# A nanobody against Sphingopyxis cytidine deaminase

The starting design is a 123-residue nanobody whose three binding loops, CDR1, CDR2 and CDR3, lie across helices, strands and loops of cytidine deaminase from Sphingopyxis. Every structure and outcome here is inferred by computation, and none has been observed in an experiment.

Target sequence: MTDARDALIAAARDAASRAYAPYSGYHVGAALLLDNGDVVTGANVENASYGLTLCAETAAIAKIANEGWIDRLAEVAIVGGRPDGDALIGSEPVHPCGRCRQILNEAAERSRADIWVHCASGDGTSIATYRLSELLPAAFGPKDLGLITD

Starting design: QVQLQESGGGLVQAGSSLRLACAATGSFDSIIEMGWYRQAPGKQRGMVAIIDSMTFRDYADSVKGRFTISRDNAKNTVYLQMNSLKPEDTATYYCHAVELRRGGIIQPFLSYWGQGTQVTVSS

Computed backbone of the complex, before any changes:
């Protein structure tokens, strides 16, 4: 594996195998690339009260926040699909939901970066890559509340 | 640690076929990618074919249409079917694997190489 994007997508896919998704059966993994090259992953955590479900991106961001690394985010990869043995199925890229776009924006503004977001299909046949500002234009964030200068 | 054992190399005539195999053994968490690289004398080691645990495959332009990579995830074994071999394919072929190590907050990528198997194609 010679491409940093491809490595990050692979980490997200591996994380999806650790999802807790008994209600939907849909596994999502996320991988965060930090500015020093470290990778931190998360997977979705469903709840019987569906409104309490945590998306994969949220689970990963919680880890970096708790470690004091919220300001080191560089790139994100997201992979989702239905499991089939050791594989995920699905040919369409999985995109972050609106809530998770907002959660990513918090870390991106703290990191002073318009991060790359790589959305890959479960079966690996499709990748769509965006700047976060393309997915969440005119975002509300820490700058609007005066937590970040310049 | 991952140990990689290659087999299937040899000396063949141009136009012939060979099948390489590489088995990953030992103690590891997740092998997310396997592949084949080759190095001819005086050249740098170059990618021939790579395969992830799913459907992604990539090939060097020089082997597209002639070589096919496949993987048996249950055996952690990768294969390279080499058809229509040319003298230019003569090289030492190395198996490569990437492990994603779990167990902490950070998920490191670890790279492993086999010892290599010689493929010689005579004209």
């Amino acid at each position: 594996m010679t491409d940093a994007r491809d490595a990050l997508i692979a980490a997200a896919r591996d994380a999806a195998s650790r999802a807790y998704a008994p209600y939907s059966g849909y596994h999502v993994g996320a991988a965060l690339l930090l500015d020093n090259g470290d990778v931190v992953t998360g997977a979705n955590v469903e709840n019987a009260s569906y409104g309490l479900t945590l998306c994969a991106e949220t689970a990963a961001i919680a880890k970096i926040a708790n470690e004091g690394w919220i300001d080191r985010l560089a790139e994100v990869a997201i992979v989702g699909g239905r499991p089939d043995g050791d594989a995920l199925i699905g040919s369409e890229p999985v995109h972050p939901c609106g809530r998770c776009r907002q959660i990513l924006n918090e870390a991106a503004e703290r990191s002073r970066a318009d991060i790359w977001v790589h959305c890959a299909s479960g079966d690996g046949t499709s990748i769509a890559t965006y700047r976060l500002s393309e997915l969440l234009p005119a975002a509300f964030g820490p700058k609007d509340l005066g937590l970040i200068t310049d | 640690q991952v140990q990689l054992q290659e087999s299937g190399g040899g000396l063949v005539q141009a136009g012939s076929s060979l099948r390489l195999a590489c088995a990953a053994t030992g103690s590891f968490d997740s092998i997310i990618e396997m592949g084949w690289y080759r190095q001819a004398p005086g050249k740098q080691r170059g990618m021939v074919a790579i395969i992830d645990s799913m459907t992604f495959r990539d090939y060097a332009d020089s082997v597209k249409g002639r070589f096919t990579i496949s993987r048996d995830n249950a055996k952690n074994t990768v294969y390279l079917q080499m058809n229509s071999l040319k003298p230019e394919d003569t090289a030492t072929y190395y198996c490569h694997a990437v492990e994603l190590r779990r167990g902490g907050i950070i998920q490191p990528f670890l790279s492993y190489w086999g010892q290599g198997t010689q493929v010689t194609v005579s004209s």

Numbering runs sequentially along each chain, without an antibody numbering scheme. In CDR1, Ser30 hydrogen-bonds to the target's Asp14, and Ile32 rests on the target's Met1 and Ala10. In CDR2, Met54 lies against the target's Arg13, Ala87, Leu88 and Asp123. In CDR3, Arg102 forms a salt bridge with the target's Asp14, Ile105 and Ile106 meet the target's Trp69, and Gln107 pairs its backbone with that of the target's Val39.

Each trial mutates the working design, meaning the best one so far, and is compared with it.

## CDR3 along the target's strand

What happens when Gln107Gly removes a side chain from CDR3?

The variant outperforms the starting design in silico and becomes the working design. Gly107 gives up the glutamine's packing on the target's Thr41 but keeps the backbone hydrogen bond to Val39, which needs no side chain.

The pose also shifts. The binder's Ile32 gains contact with the target's Ala11 and Asp14, and the binder's Ser53 now hydrogen-bonds to Asp14. The binder's Leu100 leaves those same target residues, and its Thr55 loses a bond to the backbone of the target's Asp123. A small, flexible residue may let the nanobody settle more comfortably.

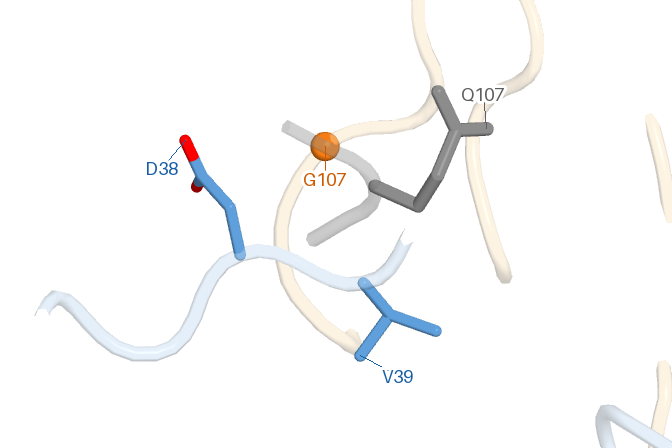
Gln107Gly near the target's Asp38 and Val39, with the old binder laid onto the new pose; the old side chain is gray, the new one orange and the target's residues blue. Here and below, any dashes link polar atoms that lie close in one sampled model; some don't hold up in repeat predictions, and the text doesn't count them.

How does the neighboring binder position respond to Ile106Leu?

This trial underperforms in silico, so isoleucine stays. Both residues pack on the target's Val40, and the contacts do not explain the difference. The two are equally large and similarly hydrophobic, but they branch at different carbons, which may matter in this setting.

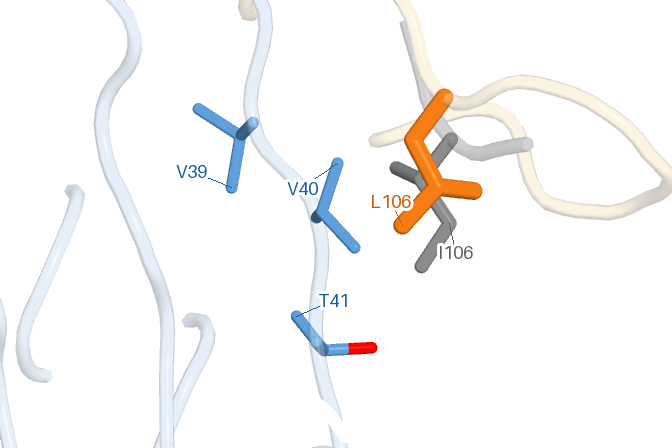
Ile106Leu beside the target's Val39, Val40 and Thr41.

What follows from combining Ser53Gly in CDR2 with Ile105Leu and Ile106Thr in CDR3?

The combination underperforms in silico by a wide margin, and no reliable pose emerges. In the working design, Ser53 bonds to the target's Asp14, Ile105 lies on the target's Val40, Lys63, Glu67 and Trp69, and Ile106 also touches Val40. The mutations remove a hydroxyl, reshape one hydrophobic side chain and make another smaller and more polar. Any of these could contribute, and the trial cannot separate them.

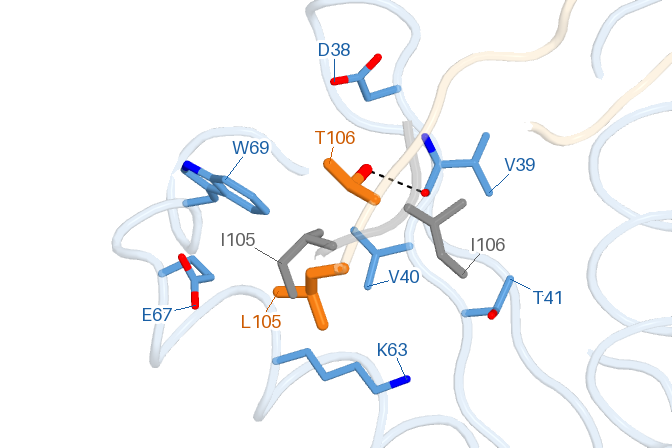
Ile106Thr and Ile105Leu with the target's Val40, Lys63, Glu67 and Trp69.

## The first target helix and the CDR3 contacts

How do Ile32Met in CDR1 and Asp52Trp and Met54Ile in CDR2 fare together?

They heavily underperform the working design in silico, leaving its placement on the target uncertain. All the original residues meet the target's first helix: Ile32 covers Ala10, Ala11 and Asp14, Asp52 forms a salt bridge with Arg13, and Met54 rests on Arg13 and Ser17, as well as on Leu88 in a loop. Tryptophan cannot supply the charge that pairs with Arg13, and it needs much more room. That is one plausible cost, but the other mutations also alter this face.

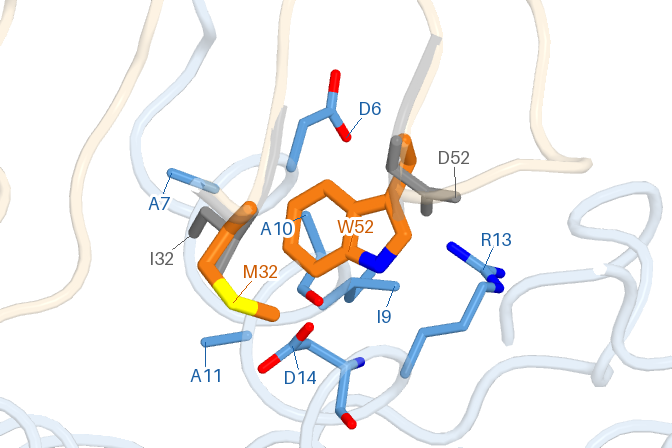
Ile32Met and Asp52Trp near the target's Ala10, Ala11, Arg13 and Asp14, with the variant laid onto the earlier design's pose.

What does an aromatic ring do in CDR3, as in Gly107Tyr?

In silico, it underperforms badly. Gly107 bonds to the target's Val39 through its backbone, whereas the tyrosine variant has no dependable pose. Since glycine is also favored over glutamine, a reasonable inference is that this position needs little bulk or unusual backbone freedom to lie along the target's strand.

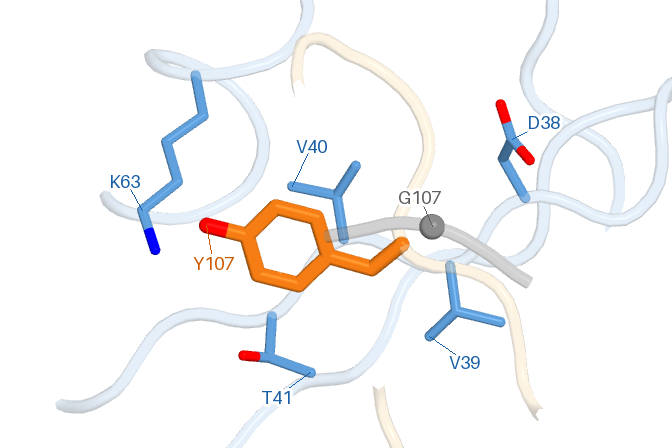
Gly107Tyr near the target's Asp38, Val39, Val40 and Thr41, with the variant laid onto the earlier design's pose.

What is the effect of adding a positive charge to CDR3 with Ile105Arg?

The variant performs about as well as the working design in silico and is not carried forward. Ile105 packs on the target's Val40, Lys63, Glu67 and Trp69, while Arg105 makes no persistent contact, even with the acidic Glu67. The isoleucine's packing therefore seems dispensable here. A residue can touch a broad patch without being essential to predicted binding.

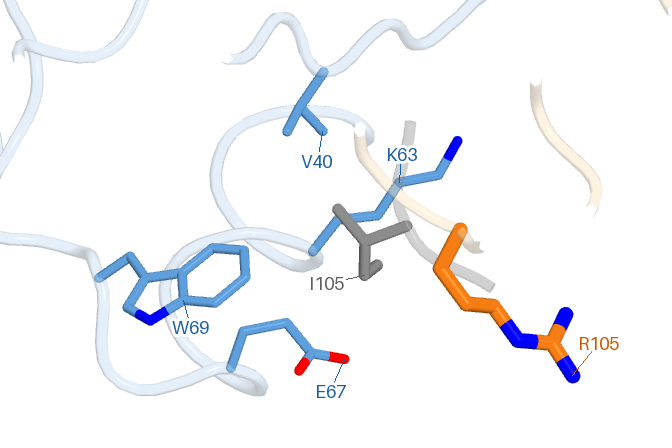
Ile105Arg with the target's Val40, Lys63, Glu67 and Trp69.

How does Val98Ser, near the base of CDR3, compare?

It underperforms in silico, and its pose cannot be assigned with confidence. Val98 only grazes the target's Thr2, so direct contact hardly explains the loss. Valine suits extended backbones and may support the loop's shape in a way that the smaller, polar serine does not.

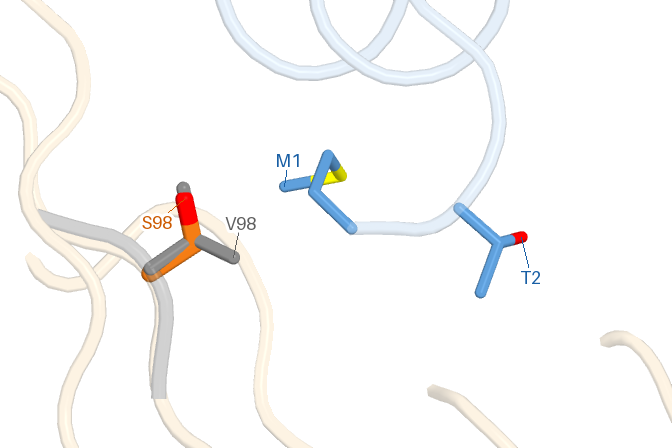
Val98Ser near the target's Met1 and Thr2.

## Around the target's Asp38 and Asp14

What comes of Pro108Arg in CDR3?

Arginine outperforms proline in silico, and this variant becomes the working design. Pro108 merely brushes the target's Gly37 and Asp38. Arg108 packs on both, forms a salt bridge with Asp38 and hydrogen-bonds to the backbone of the target's Asn36. Its long side chain and positive tip seem well matched to this acidic turn. The gain comes even though the binder's Ser30 loses its hydrogen bond to the target's Asp14.

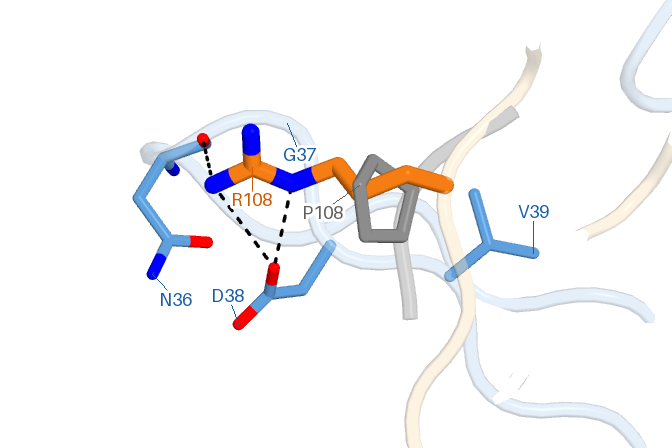
Pro108Arg beside the target's Asn36, Gly37, Asp38 and Val39.

How does CDR2 respond to the negative charge of Ser53Glu?

The result underperforms the working design sharply in silico. Ser53 hydrogen-bonds to the target's Asp14, whereas Glu53 brings a like charge close to it, so repulsion is a likely cause. The binder's Ile32 also loses the target's Ala11 and Asp14, and the binder's Met54 loses the target's Ser17. Binder residues Thr55 and Arg102 regain a hydrogen bond to the target's Asp123 backbone and a salt bridge to Asp14, respectively, but these evidently do not compensate.

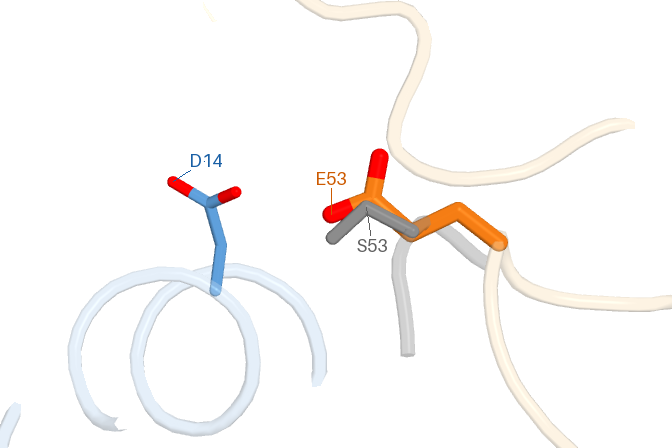
Ser53Glu next to the target's Asp14.

What changes with Arg108Asn, a neutral polar residue in CDR3?

Asparagine underperforms arginine in silico. It still hydrogen-bonds to the target's Asp38, but the salt bridge, the packing on Gly37 and Asp38 and the bond to the Asn36 backbone all disappear. Polarity alone seems insufficient, and the arginine's charge, reach or both probably matter.

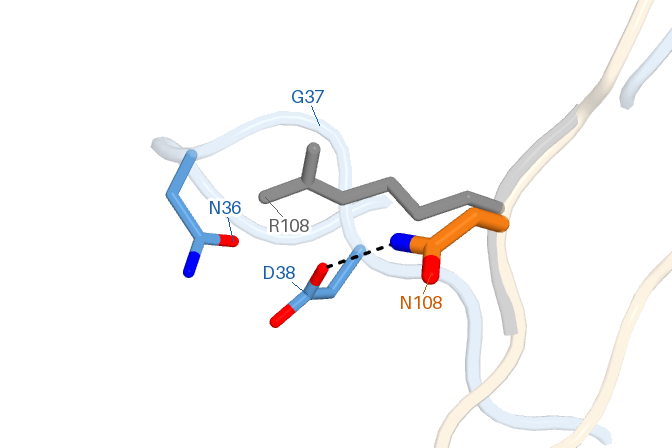
Arg108Asn with the target's Asn36, Gly37 and Asp38.

How does Met54Tyr fare in CDR2?

This mutation underperforms in silico. Met54 fits against the target's Arg13, Ser17, Ala87 and Leu88, while Tyr54 keeps only Ala87. The binder's Ser53, Thr55 and Phe56 also lose their respective contacts with the target's Asp14, Asp86 and Arg13, although the binder's Arg102 gains a salt bridge to Asp14. A flexible methionine can probably follow the surface between helix and loop, where a rigid ring unsettles its neighbors.

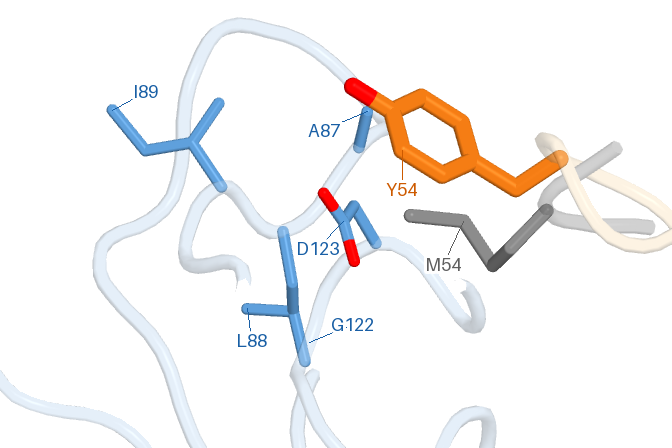
Met54Tyr near the target's Ala87, Leu88 and Asp123, with the old binder laid onto the new pose.

What does Arg108Gly do to CDR3?

The glycine variant underperforms in silico, and Arg108 remains. Gly108 has only glancing contact with the target's Gly37 and Val39, and lacks the arginine's bonds to Asn36 and Asp38. The binder's Ser30 recovers its bond to the target's Asp14, but that is not enough. With proline, asparagine and glycine all behind arginine, the likeliest reading is that this site rewards a long, positive side chain.

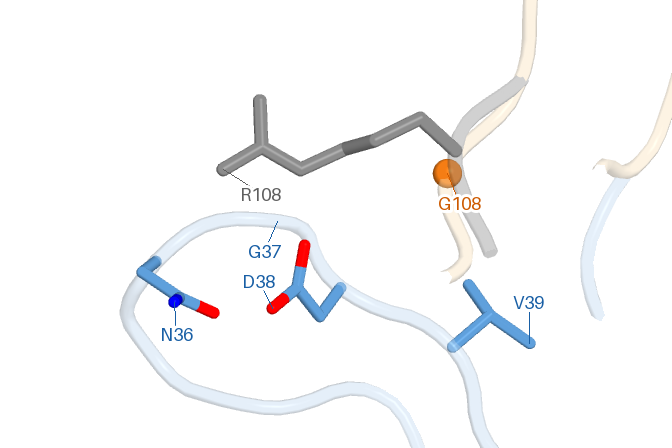
Arg108Gly beside the target's Asn36, Gly37, Asp38 and Val39.

What happens when Leu100Gln puts an amide into CDR3?

The variant underperforms in silico by a large amount. Leu100 packs on the target's Val39, while Gln100 only skims Ala11, Val39 and Thr41. This largely nonpolar spot probably suits leucine because an amide gives up favorable interactions with water and finds no clear bonding partner in return.

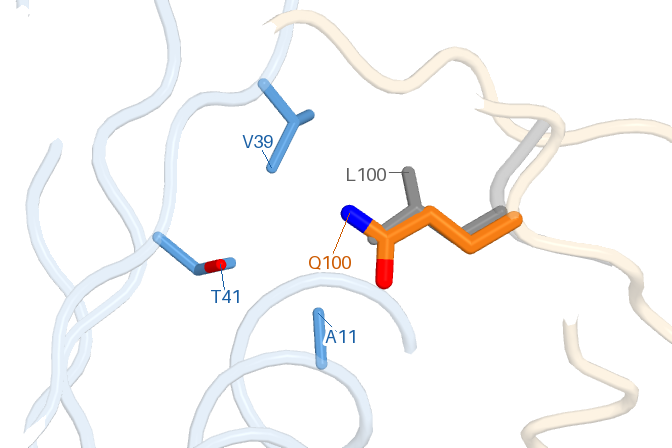
Leu100Gln among the target's Ala11, Val39 and Thr41.

What is the effect of Ser30Arg in CDR1?

It outperforms the working design in silico and is carried forward. Ser30 by now has only a faint contact with the target's Asp14, whereas Arg30 packs against that residue and forms a salt bridge with it. The new charge also lies near the target's Arg18, but attraction to Asp14 appears to outweigh any repulsion. Together with the result at binder position 53, this suggests that Asp14 favors positive or hydrogen-donating neighbors.

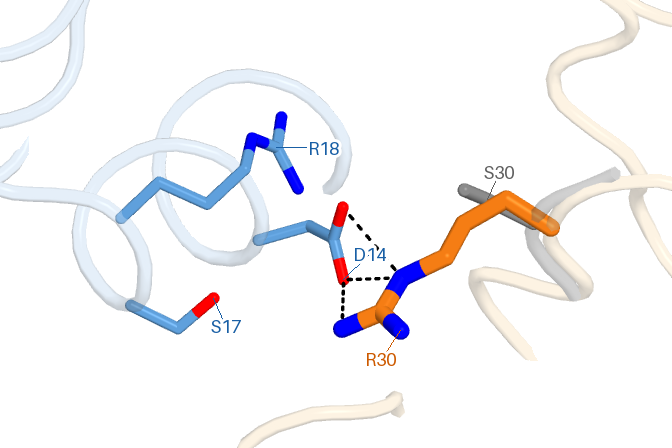
Ser30Arg with the target's Asp14, Ser17 and Arg18.

## CDR2 around the target's Arg13 and Ala87

How does the design respond to Ile32Thr in CDR1 with Asp52Arg and Phe56Glu in CDR2?

This set greatly underperforms in silico and yields no trustworthy pose. In the working design, Ile32 covers the target's Ala10, Ala11 and Asp14, Asp52 pairs with the target's Arg13, and Phe56 lies on Arg13 and the target's Gly124. Reversing the charge at binder position 52 could repel Arg13, while the other mutations replace hydrophobic surface with polar groups. No single mutation can be blamed.

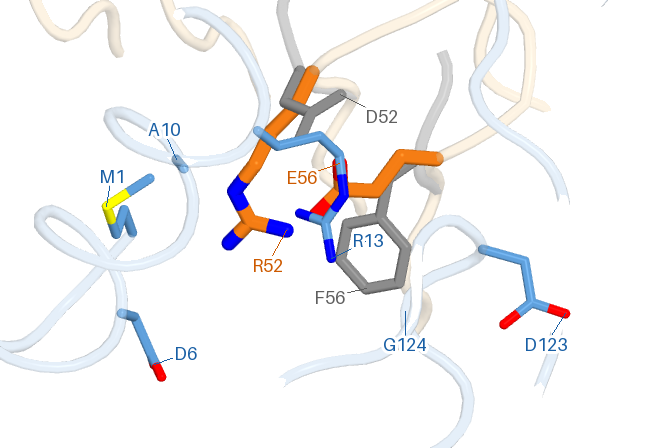
Phe56Glu and Asp52Arg near the target's Arg13, Asp123 and Gly124, with the variant laid onto the earlier design's pose.

What results from Thr55Leu and Phe56Ala in CDR2 together with Ile106Leu in CDR3?

The combination outperforms the working design in silico, and all three mutations are kept. Thr55 hydrogen-bonds to the backbone of the target's Asp86 and touches Ala87, whereas Leu55 trades that bond for packing on both. Ala56 still meets the target's Arg13 but loses the phenylalanine's contact with Gly124. At binder position 106, isoleucine and leucine both rest on the target's Asp38 and Trp69.

Ile106Leu underperforms alone in an earlier background, so it may be helpful here or simply a cost that the CDR2 changes outweigh. The credit belongs to the set.

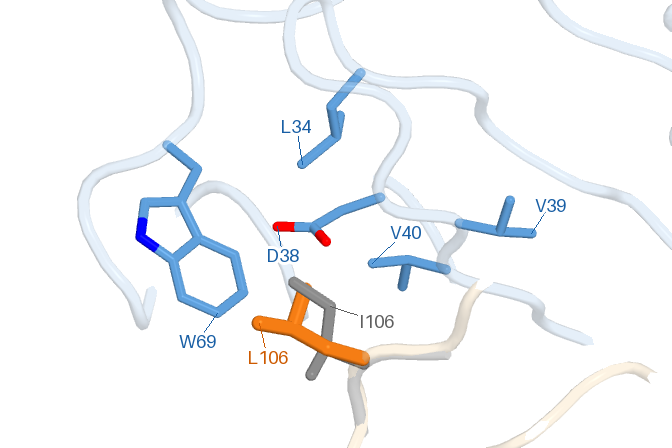
Ile106Leu near the target's Asp38, Val40 and Trp69.

## The complete interface

The best design overall carries Ser30Arg, Thr55Leu, Phe56Ala, Ile106Leu, Gln107Gly and Pro108Arg. It far outperforms the starting design in silico, and its interface is predicted with confidence.

Final design: QVQLQESGGGLVQAGSSLRLACAATGSFDRIIEMGWYRQAPGKQRGMVAIIDSMLARDYADSVKGRFTISRDNAKNTVYLQMNSLKPEDTATYYCHAVELRRGGILGRFLSYWGQGTQVTVSS

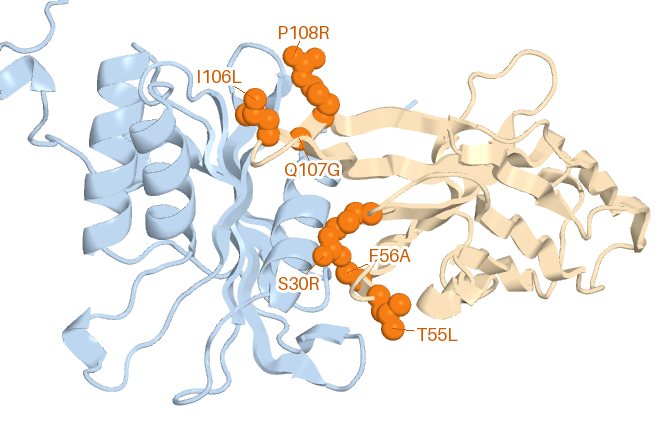
The whole final complex, with the target pale blue, the binder pale orange and the side chains that differ from the start shown as orange spheres.

On the target's first helix, the predictions favor complementary polar groups: the binder's Arg30 and Ser53 for Asp14, and its Asp52 for Arg13. Hydrophobic binder residues surround them, with Ile32 on the helix and a flexible Met54 reaching toward the target's Ala87 and Leu88. Support for Ile32 and Asp52 rests only on their contacts and on combined mutations.

Along the target's strand, the predictions favor glycine at binder position 107 for backbone pairing with Val39, arginine at 108 for Asn36 and Asp38, and leucine at 100 against Val39. The binder's Phe109 also packs there, though it is untested. Valine is preferred to serine at 98, while 105 tolerates arginine.

The predictions disfavor a negative charge at binder position 53, tyrosine at 54 or 107, glutamine at 100, and a short, uncharged residue at 108.